Side-chain substitutions in a minibinder against a DUF3244 domain-containing protein

The target is a DUF3244 domain-containing protein from Dysgonomonas.

Target sequence: MKKYLYLLSFIFLLLPATINADTTSINDNKIQIKGDISDEGTTKTSGVEPIDMYIEGTNIDLYFYTKSEFKIEVYNAANTLVYTKTVVKYGGKVLSIDMATWASGSYKIVLNNVTYKKSATANFIL

Starting binder sequence: SVIAAIIRQILAVRRMLQKYNALAGSKDPDDKETRSFVRNLAELHVKKLEKLIKEAIDTGKANSAFAKQAIKQARQVIITVKLAFAAD

Predicted starting complex, target first:
């Protein structure tokens, strides 16, 4: 199943290059975040979120666009913590969570903006 | 495969370029800082992409029509990013 997502992504990538359409809708592997983890309680002027998350094969890639300290926690379907990492000065960097050995099932990610004491969640299925 | 990795990096560069352009012209210091973070990420992915193109050529995996199109797209996005950064 997940190998076919790479093929679909390739086809989708080439289609925008051959179709004179808007820039893209290439965010189909993006994990939606529920909640507000923006710095200082403000919505960004441009609407850019402090973190984007994407499923890439058996990895989740977190892109950081903020200087804020974050604590990342992932829980399995039994509500057991299976991953935790605190990142400091991670703006302009990527955190990759390797899930190759994880059991199939539902997972919840908790994104904790430690600097501004806010959290948000996201869910995915393996 | 090396070609699949190239495609993933093209997508990553395009995502970063979109964010970089969306932040253009903002006078908000937080947006300017975010834009510099986005630029760093774009540069990271461009470097990975250049290495992957070289690997595909060096290992003989650049000869199919599929591979040639992927590499063409990769080179186009690299040039687009370099032009966008030079304009600032």

All structures and binding outcomes here are computed predictions of the interface, and none has been tested by experiment.

The starting design serves as the first reference, and the first variant carries E33K. Binder E33, on helix 2, rests against target K67. Predicted affinity decreases. The variant has no reliable modelled placement, so its contacts are unknown, but putting a positive charge beside the target's lysine plausibly turns attraction into repulsion.

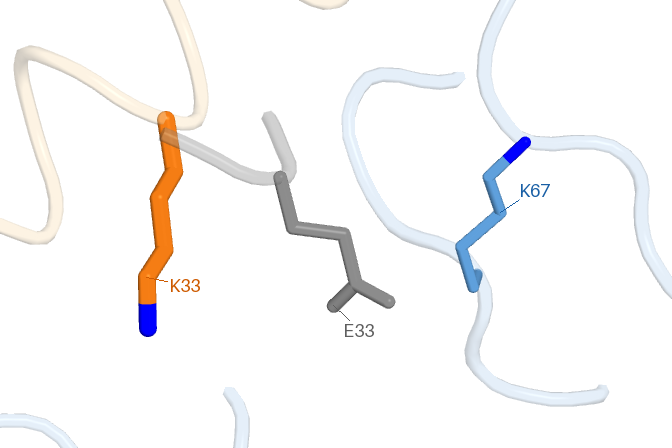
E33K beside target K67, with the old side chain in gray, the new one in orange and the target residue in blue. Only one of the repeated predictions is pictured each time, with dashes for its possible hydrogen bonds; only those that persist from model to model count as bonds in the text.

F37L alters a helix 2 phenylalanine whose ring lies across target Y65, T66, K67, G91 and G92. The substitution lowers predicted affinity, and no dependable complex emerges. Leucine is still hydrophobic, but it probably covers this patch less well than a broad, flat ring does.

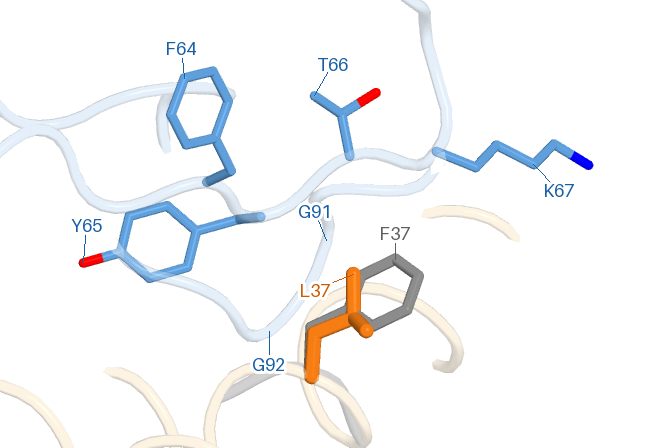
F37L laid onto the reference pose, with target Y65, T66, K67, G91 and G92.

On binder helix 1, R15T replaces an arginine that lies against target Y54 and forms a salt bridge with target E56. Predicted affinity falls. The binding geometry is uncertain, though a short, neutral threonine would be expected to lose both the reach and the charge of arginine.

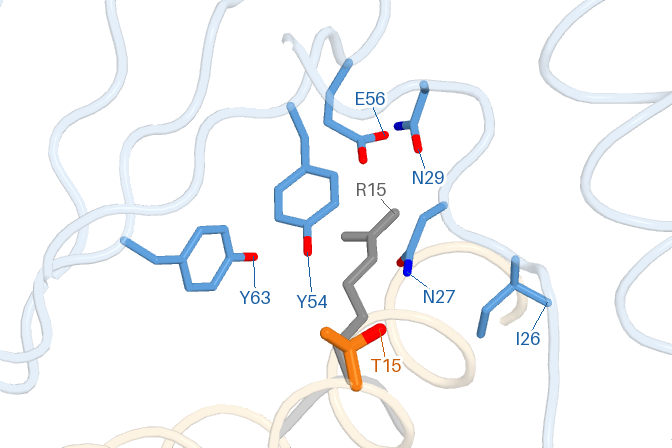
R15T overlaid on the reference pose, near target I26, N29, Y54 and E56.

D28E lengthens an acidic residue in a binder loop that has no lasting contact with the target. Here predicted affinity decreases, and the binder cannot be placed with confidence. The charge is unchanged, and the contacts do not explain the loss.

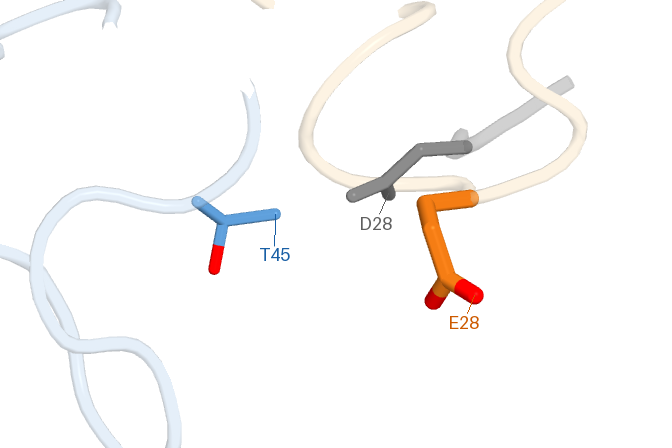
The binder substitution D28E, shown with target T45.

N40L puts a hydrophobic side chain on helix 2, where the binder's asparagine only grazes target G92. The result is a decrease in predicted affinity. With no trustworthy model of the complex, there is no sign that leucine finds useful packing, and the cause remains open.

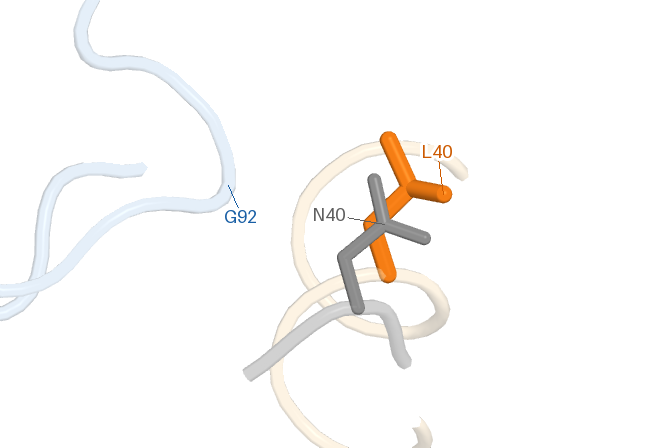
N40L and target G92.

In Q18R, a helix 1 glutamine in marginal contact with target T23 becomes a longer, positively charged arginine. Predicted affinity drops. Where the arginine would sit is unresolved, and so faint an original contact offers little explanation.

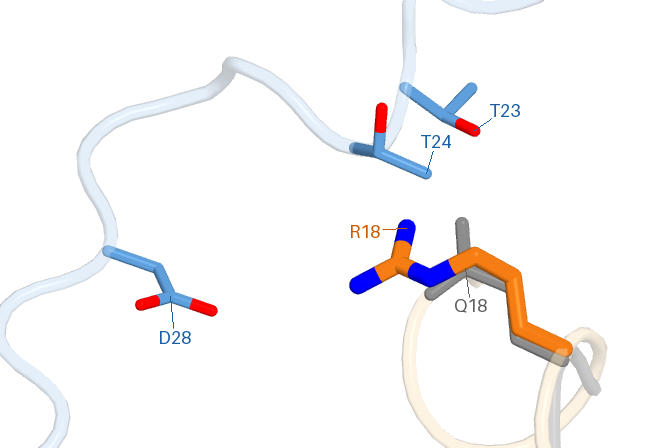
Q18R with target T23, T24 and D28.

F37N returns to the binder ring that covers target Y65 through K67, G91 and G92. This variant is predicted to bind more weakly than the reference and has no well-defined bound position. A small polar amide is probably a poor substitute here, since burying it costs its hydrogen bonds to water.

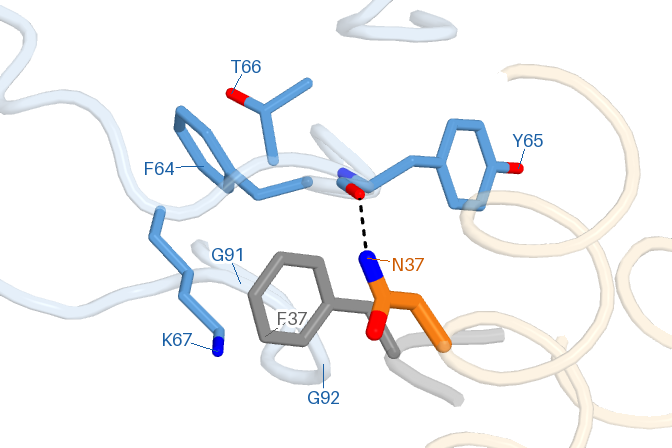
F37N among target Y65, T66, K67, G91 and G92.

L11K introduces a charge on helix 1, in place of a leucine that touches target I26. Predicted affinity increases, and this variant becomes the reference. The binder shifts on the target, and its new K11 forms a salt bridge with target D28. The likely lesson is that this target loop offers an acidic partner as well as a hydrophobic one, although the shift may also contribute to the gain.

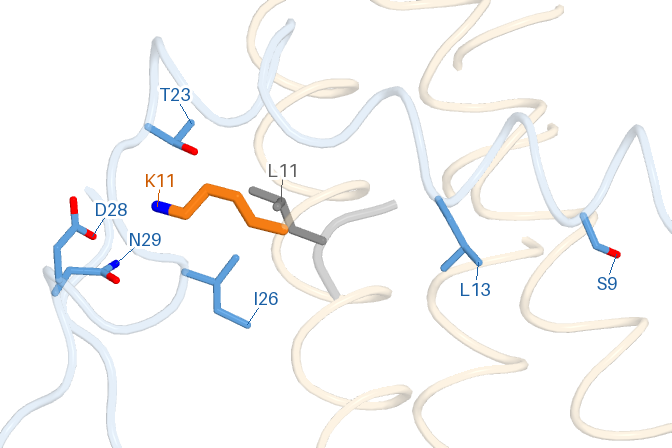
L11K with target residues including T23, I26, D28 and N29.

With L11K now in place, L23H changes a helix 1 leucine that sits against target V48. Predicted affinity decreases sharply. No convincing bound arrangement is found. Leucine against valine is a simple hydrophobic match, which the more polar, rigid imidazole of histidine presumably spoils.

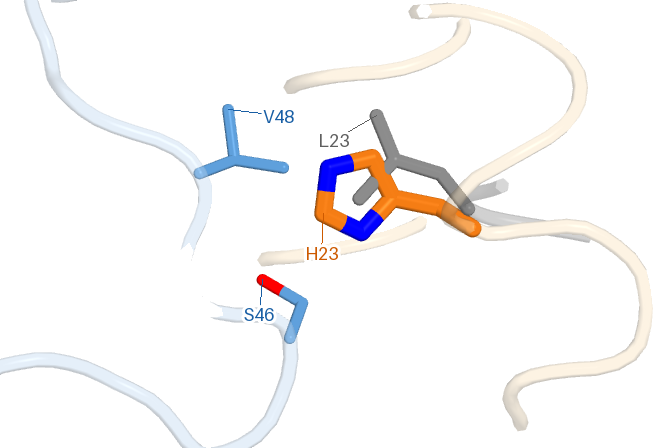
L23H superimposed on the reference pose, beside target S46 and V48.

A12L enlarges a helix 1 alanine that just brushes target Y63. A large loss of predicted affinity follows, and the binder's position becomes uncertain. A light contact need not mean spare room: leucine may crowd the target and hold the helix away from it.

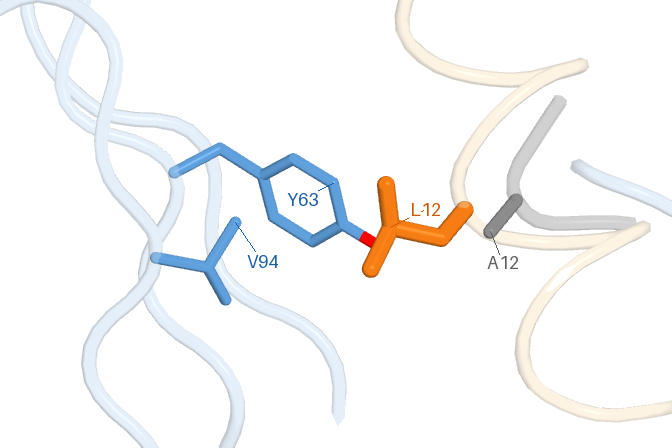
A12L with target Y63 and V94.

F37V places a small, branched hydrophobic residue where the binder's ring spans target Y65, T66, K67, G91 and G92. Predicted affinity is essentially unchanged, and the reference keeps F37. Valine retains only the contact with target Y65. Elsewhere, binder R8 gains packing against target N59 and a salt bridge with target D61, and binder R14 gains a hydrogen bond to target T24. Meanwhile, binder R15 loses its hydrogen bonds to target N29 and the I26 backbone, and binder E33 leaves target K67. The gains may offset the losses, so a similar outcome can hide a different set of interactions.

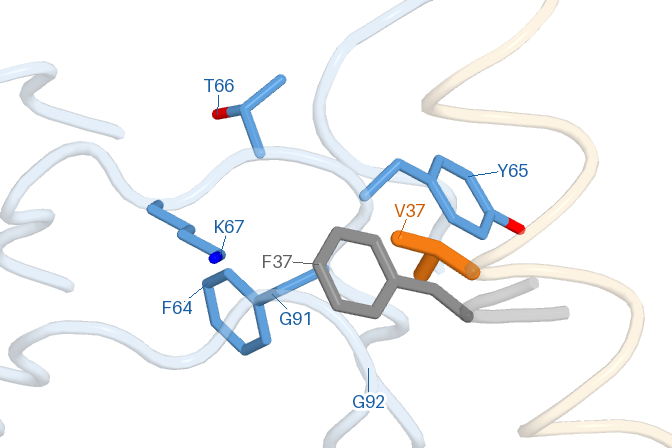
F37V facing target Y65, T66, K67, G91 and G92.

F37Q gives the same binder position a glutamine, again removing the ring from the patch around target Y65 and G92. Predicted affinity falls steeply, with no reliable complex to inspect. Both amides tried here are unfavorable, which suggests that the patch prefers a nonpolar partner. Hydrophobicity alone does not account for leucine losing ground while valine holds it, but those two are compared with different references.

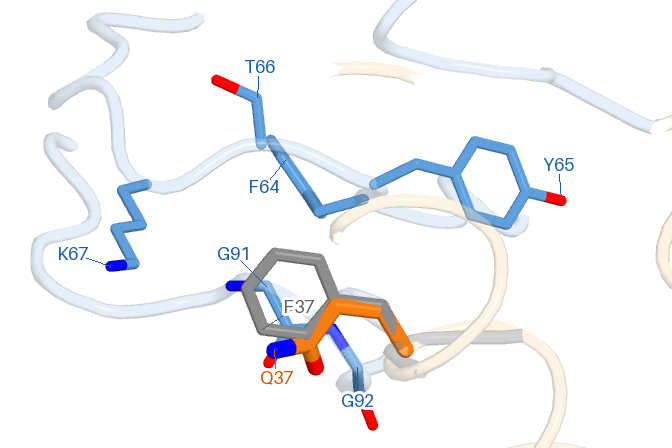
F37Q laid onto the reference pose, near target Y65, T66, K67, G91 and G92.

K19M removes the charge from a helix 1 lysine that pairs with target D52 and lies along target Y65. Predicted affinity decreases. The new contacts cannot be assigned, but methionine resembles the nonpolar stem of lysine and cannot form its salt bridge, so the missing charge is the likely cost.

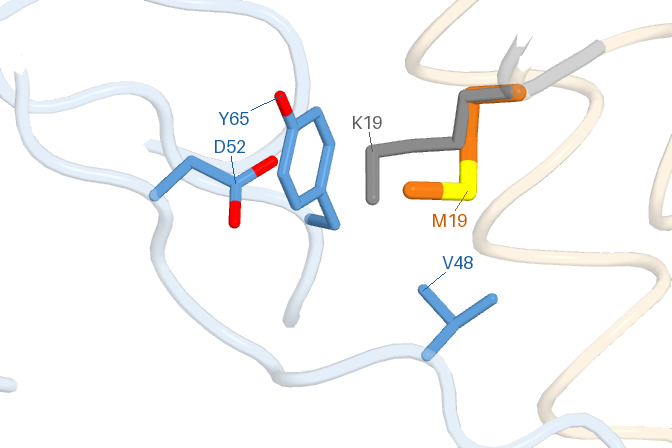
K19M overlaid on the reference pose, with target V48, D52 and Y65.

R15I replaces a binder arginine that, in the current reference, touches target I26 and Y54, hydrogen bonds to target N29 and the I26 backbone, and pairs with target E56. The decrease in predicted affinity is large, and the docking is left undefined. Isoleucine might preserve some packing, but its side chain supplies neither hydrogen bonds nor charge. Together with R15T, this points to a need for a long, positive side chain.

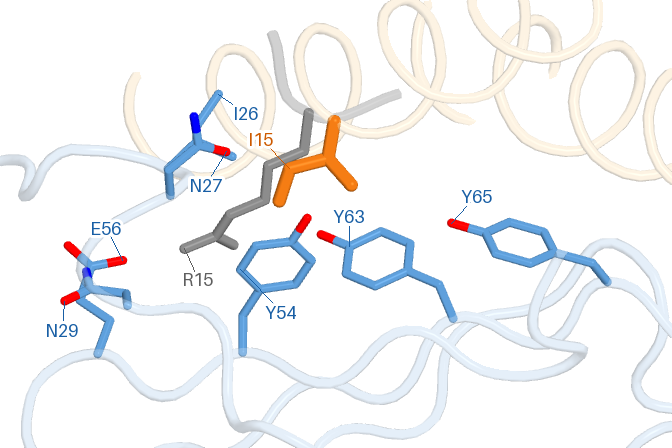
R15I with target I26, N29, Y54 and E56.

K19H puts an imidazole in place of the binder lysine that meets target D52 and Y65. Predicted affinity drops markedly. No bound structure can be trusted, but histidine is shorter than lysine and mostly uncharged at neutral pH, so it probably serves the aspartate poorly.

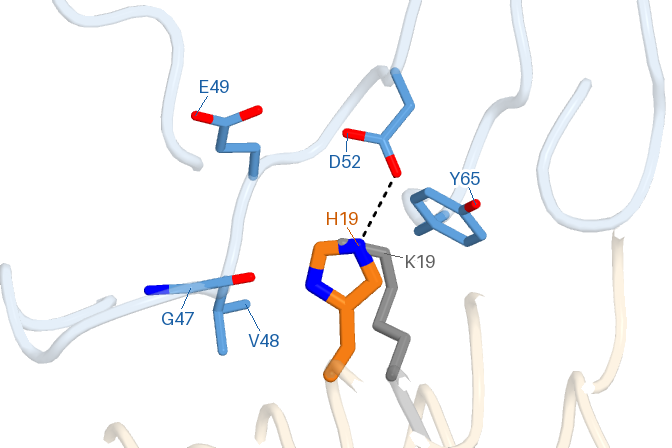
K19H near target V48, E49, D52 and Y65.

K19L exchanges that same lysine, with its salt bridge to target D52 and its packing against target Y65, for a branched hydrocarbon. The variant has lower predicted affinity and no settled placement. All three replacements give up the positive charge. Methionine and leucine may cost less than histidine because they better imitate the lysine stem against the tyrosine.

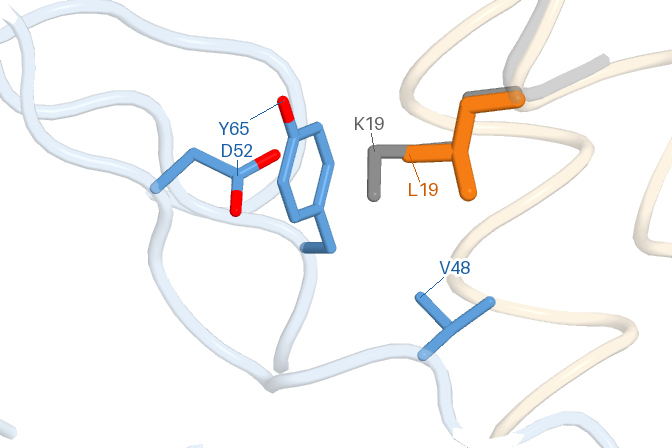
K19L superimposed on the reference pose, beside target V48, D52 and Y65.

I79E puts an acidic residue on binder helix 3, where the isoleucine makes no persistent contact with the target. Predicted affinity increases, making L11K+I79E the reference. The glutamate has no stable target contact either, so the interface does not explain the gain. An indirect effect through the binder's own surface or charge is possible.

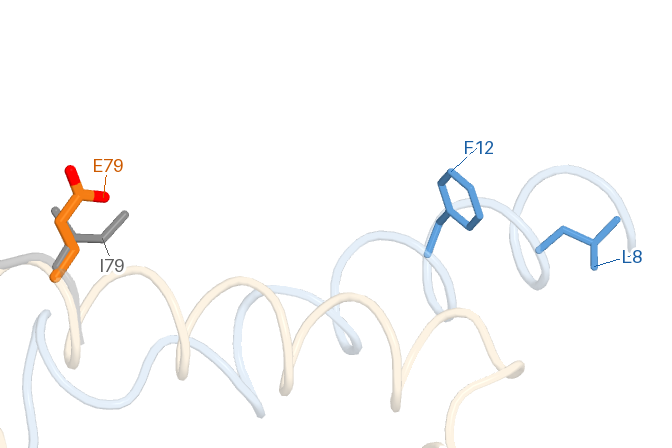
I79E shown with target L8 and F12.

L41V shortens a helix 2 leucine that presses against target Y63, Y65, G92 and K93. Predicted affinity increases greatly, and the substitution is kept. Valine still touches target Y63, Y65 and G92, but no longer K93, and the binder settles into a shifted position. Binder I7 now meets target I26, while binder R8 lies against target N29 and forms a salt bridge with target E56. Binder R15 gives up its contacts with target Y54 and E56 and its hydrogen bond to the I26 backbone. The smaller side chain plausibly lets both helices seat more favorably, which would explain changes so far from the substitution.

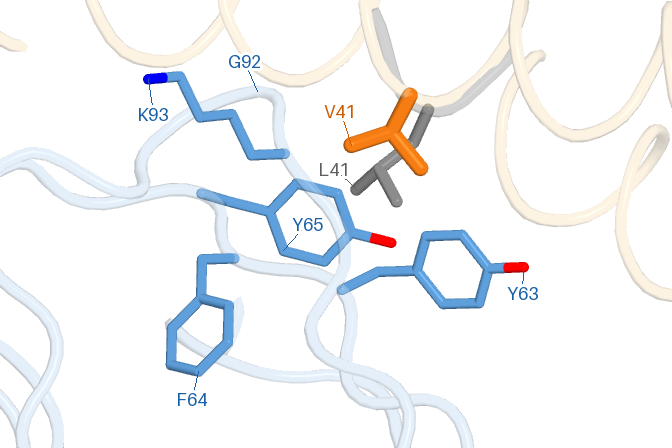
L41V with the previous binder laid onto the new pose, among target Y63, Y65, G92 and K93.

The best design overall is L11K+I79E+L41V. Its predicted affinity is far higher than that of the starting design, and its interface is modelled with confidence.

Final binder sequence: SVIAAIIRQIKAVRRMLQKYNALAGSKDPDDKETRSFVRNVAELHVKKLEKLIKEAIDTGKANSAFAKQAIKQARQVIETVKLAFAAD

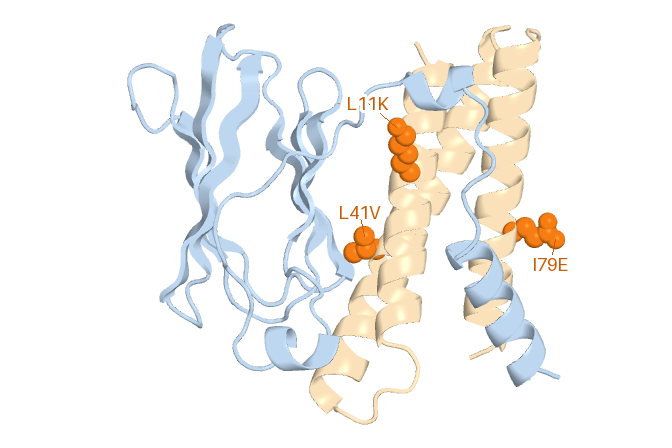
The whole final complex, with the target in pale blue, the binder in pale orange and the side chains that differ from the start as orange spheres.

Against this target, the predictions favor a binder whose first two helices lay mostly nonpolar side chains over target Y54, Y63, Y65 and G92. Binder A12, M16, F37, V38, V41, L44 and H45 cover this surface in the final model, although only positions 12, 37 and 41 are tested by substitution. Size matters here: alanine is preferred to leucine at 12, and valine to leucine at 41. Position 37 suits phenylalanine and, in the L11K background, tolerates valine. Nearby, binder L23 provides a hydrophobic partner for target V48.

Around that core, the predictions favor long, positive side chains on helix 1. Binder K19 pairs with target D52, binder R8 with target E56, and binder R15 with target D28, while binder K11 ends up hydrogen bonded to the backbone of target I26. Some of these partners change as the binder shifts, so the kind of side chain is a safer guide than any single pairing. Away from the interface, glutamate is favored over isoleucine at binder position 79, for reasons that remain unclear. The binder changes to avoid, as modelled, are neutral residues at 15 or 19, polar amides at 37, histidine at 23, extra bulk at 12, and a lysine at 33 beside target K67.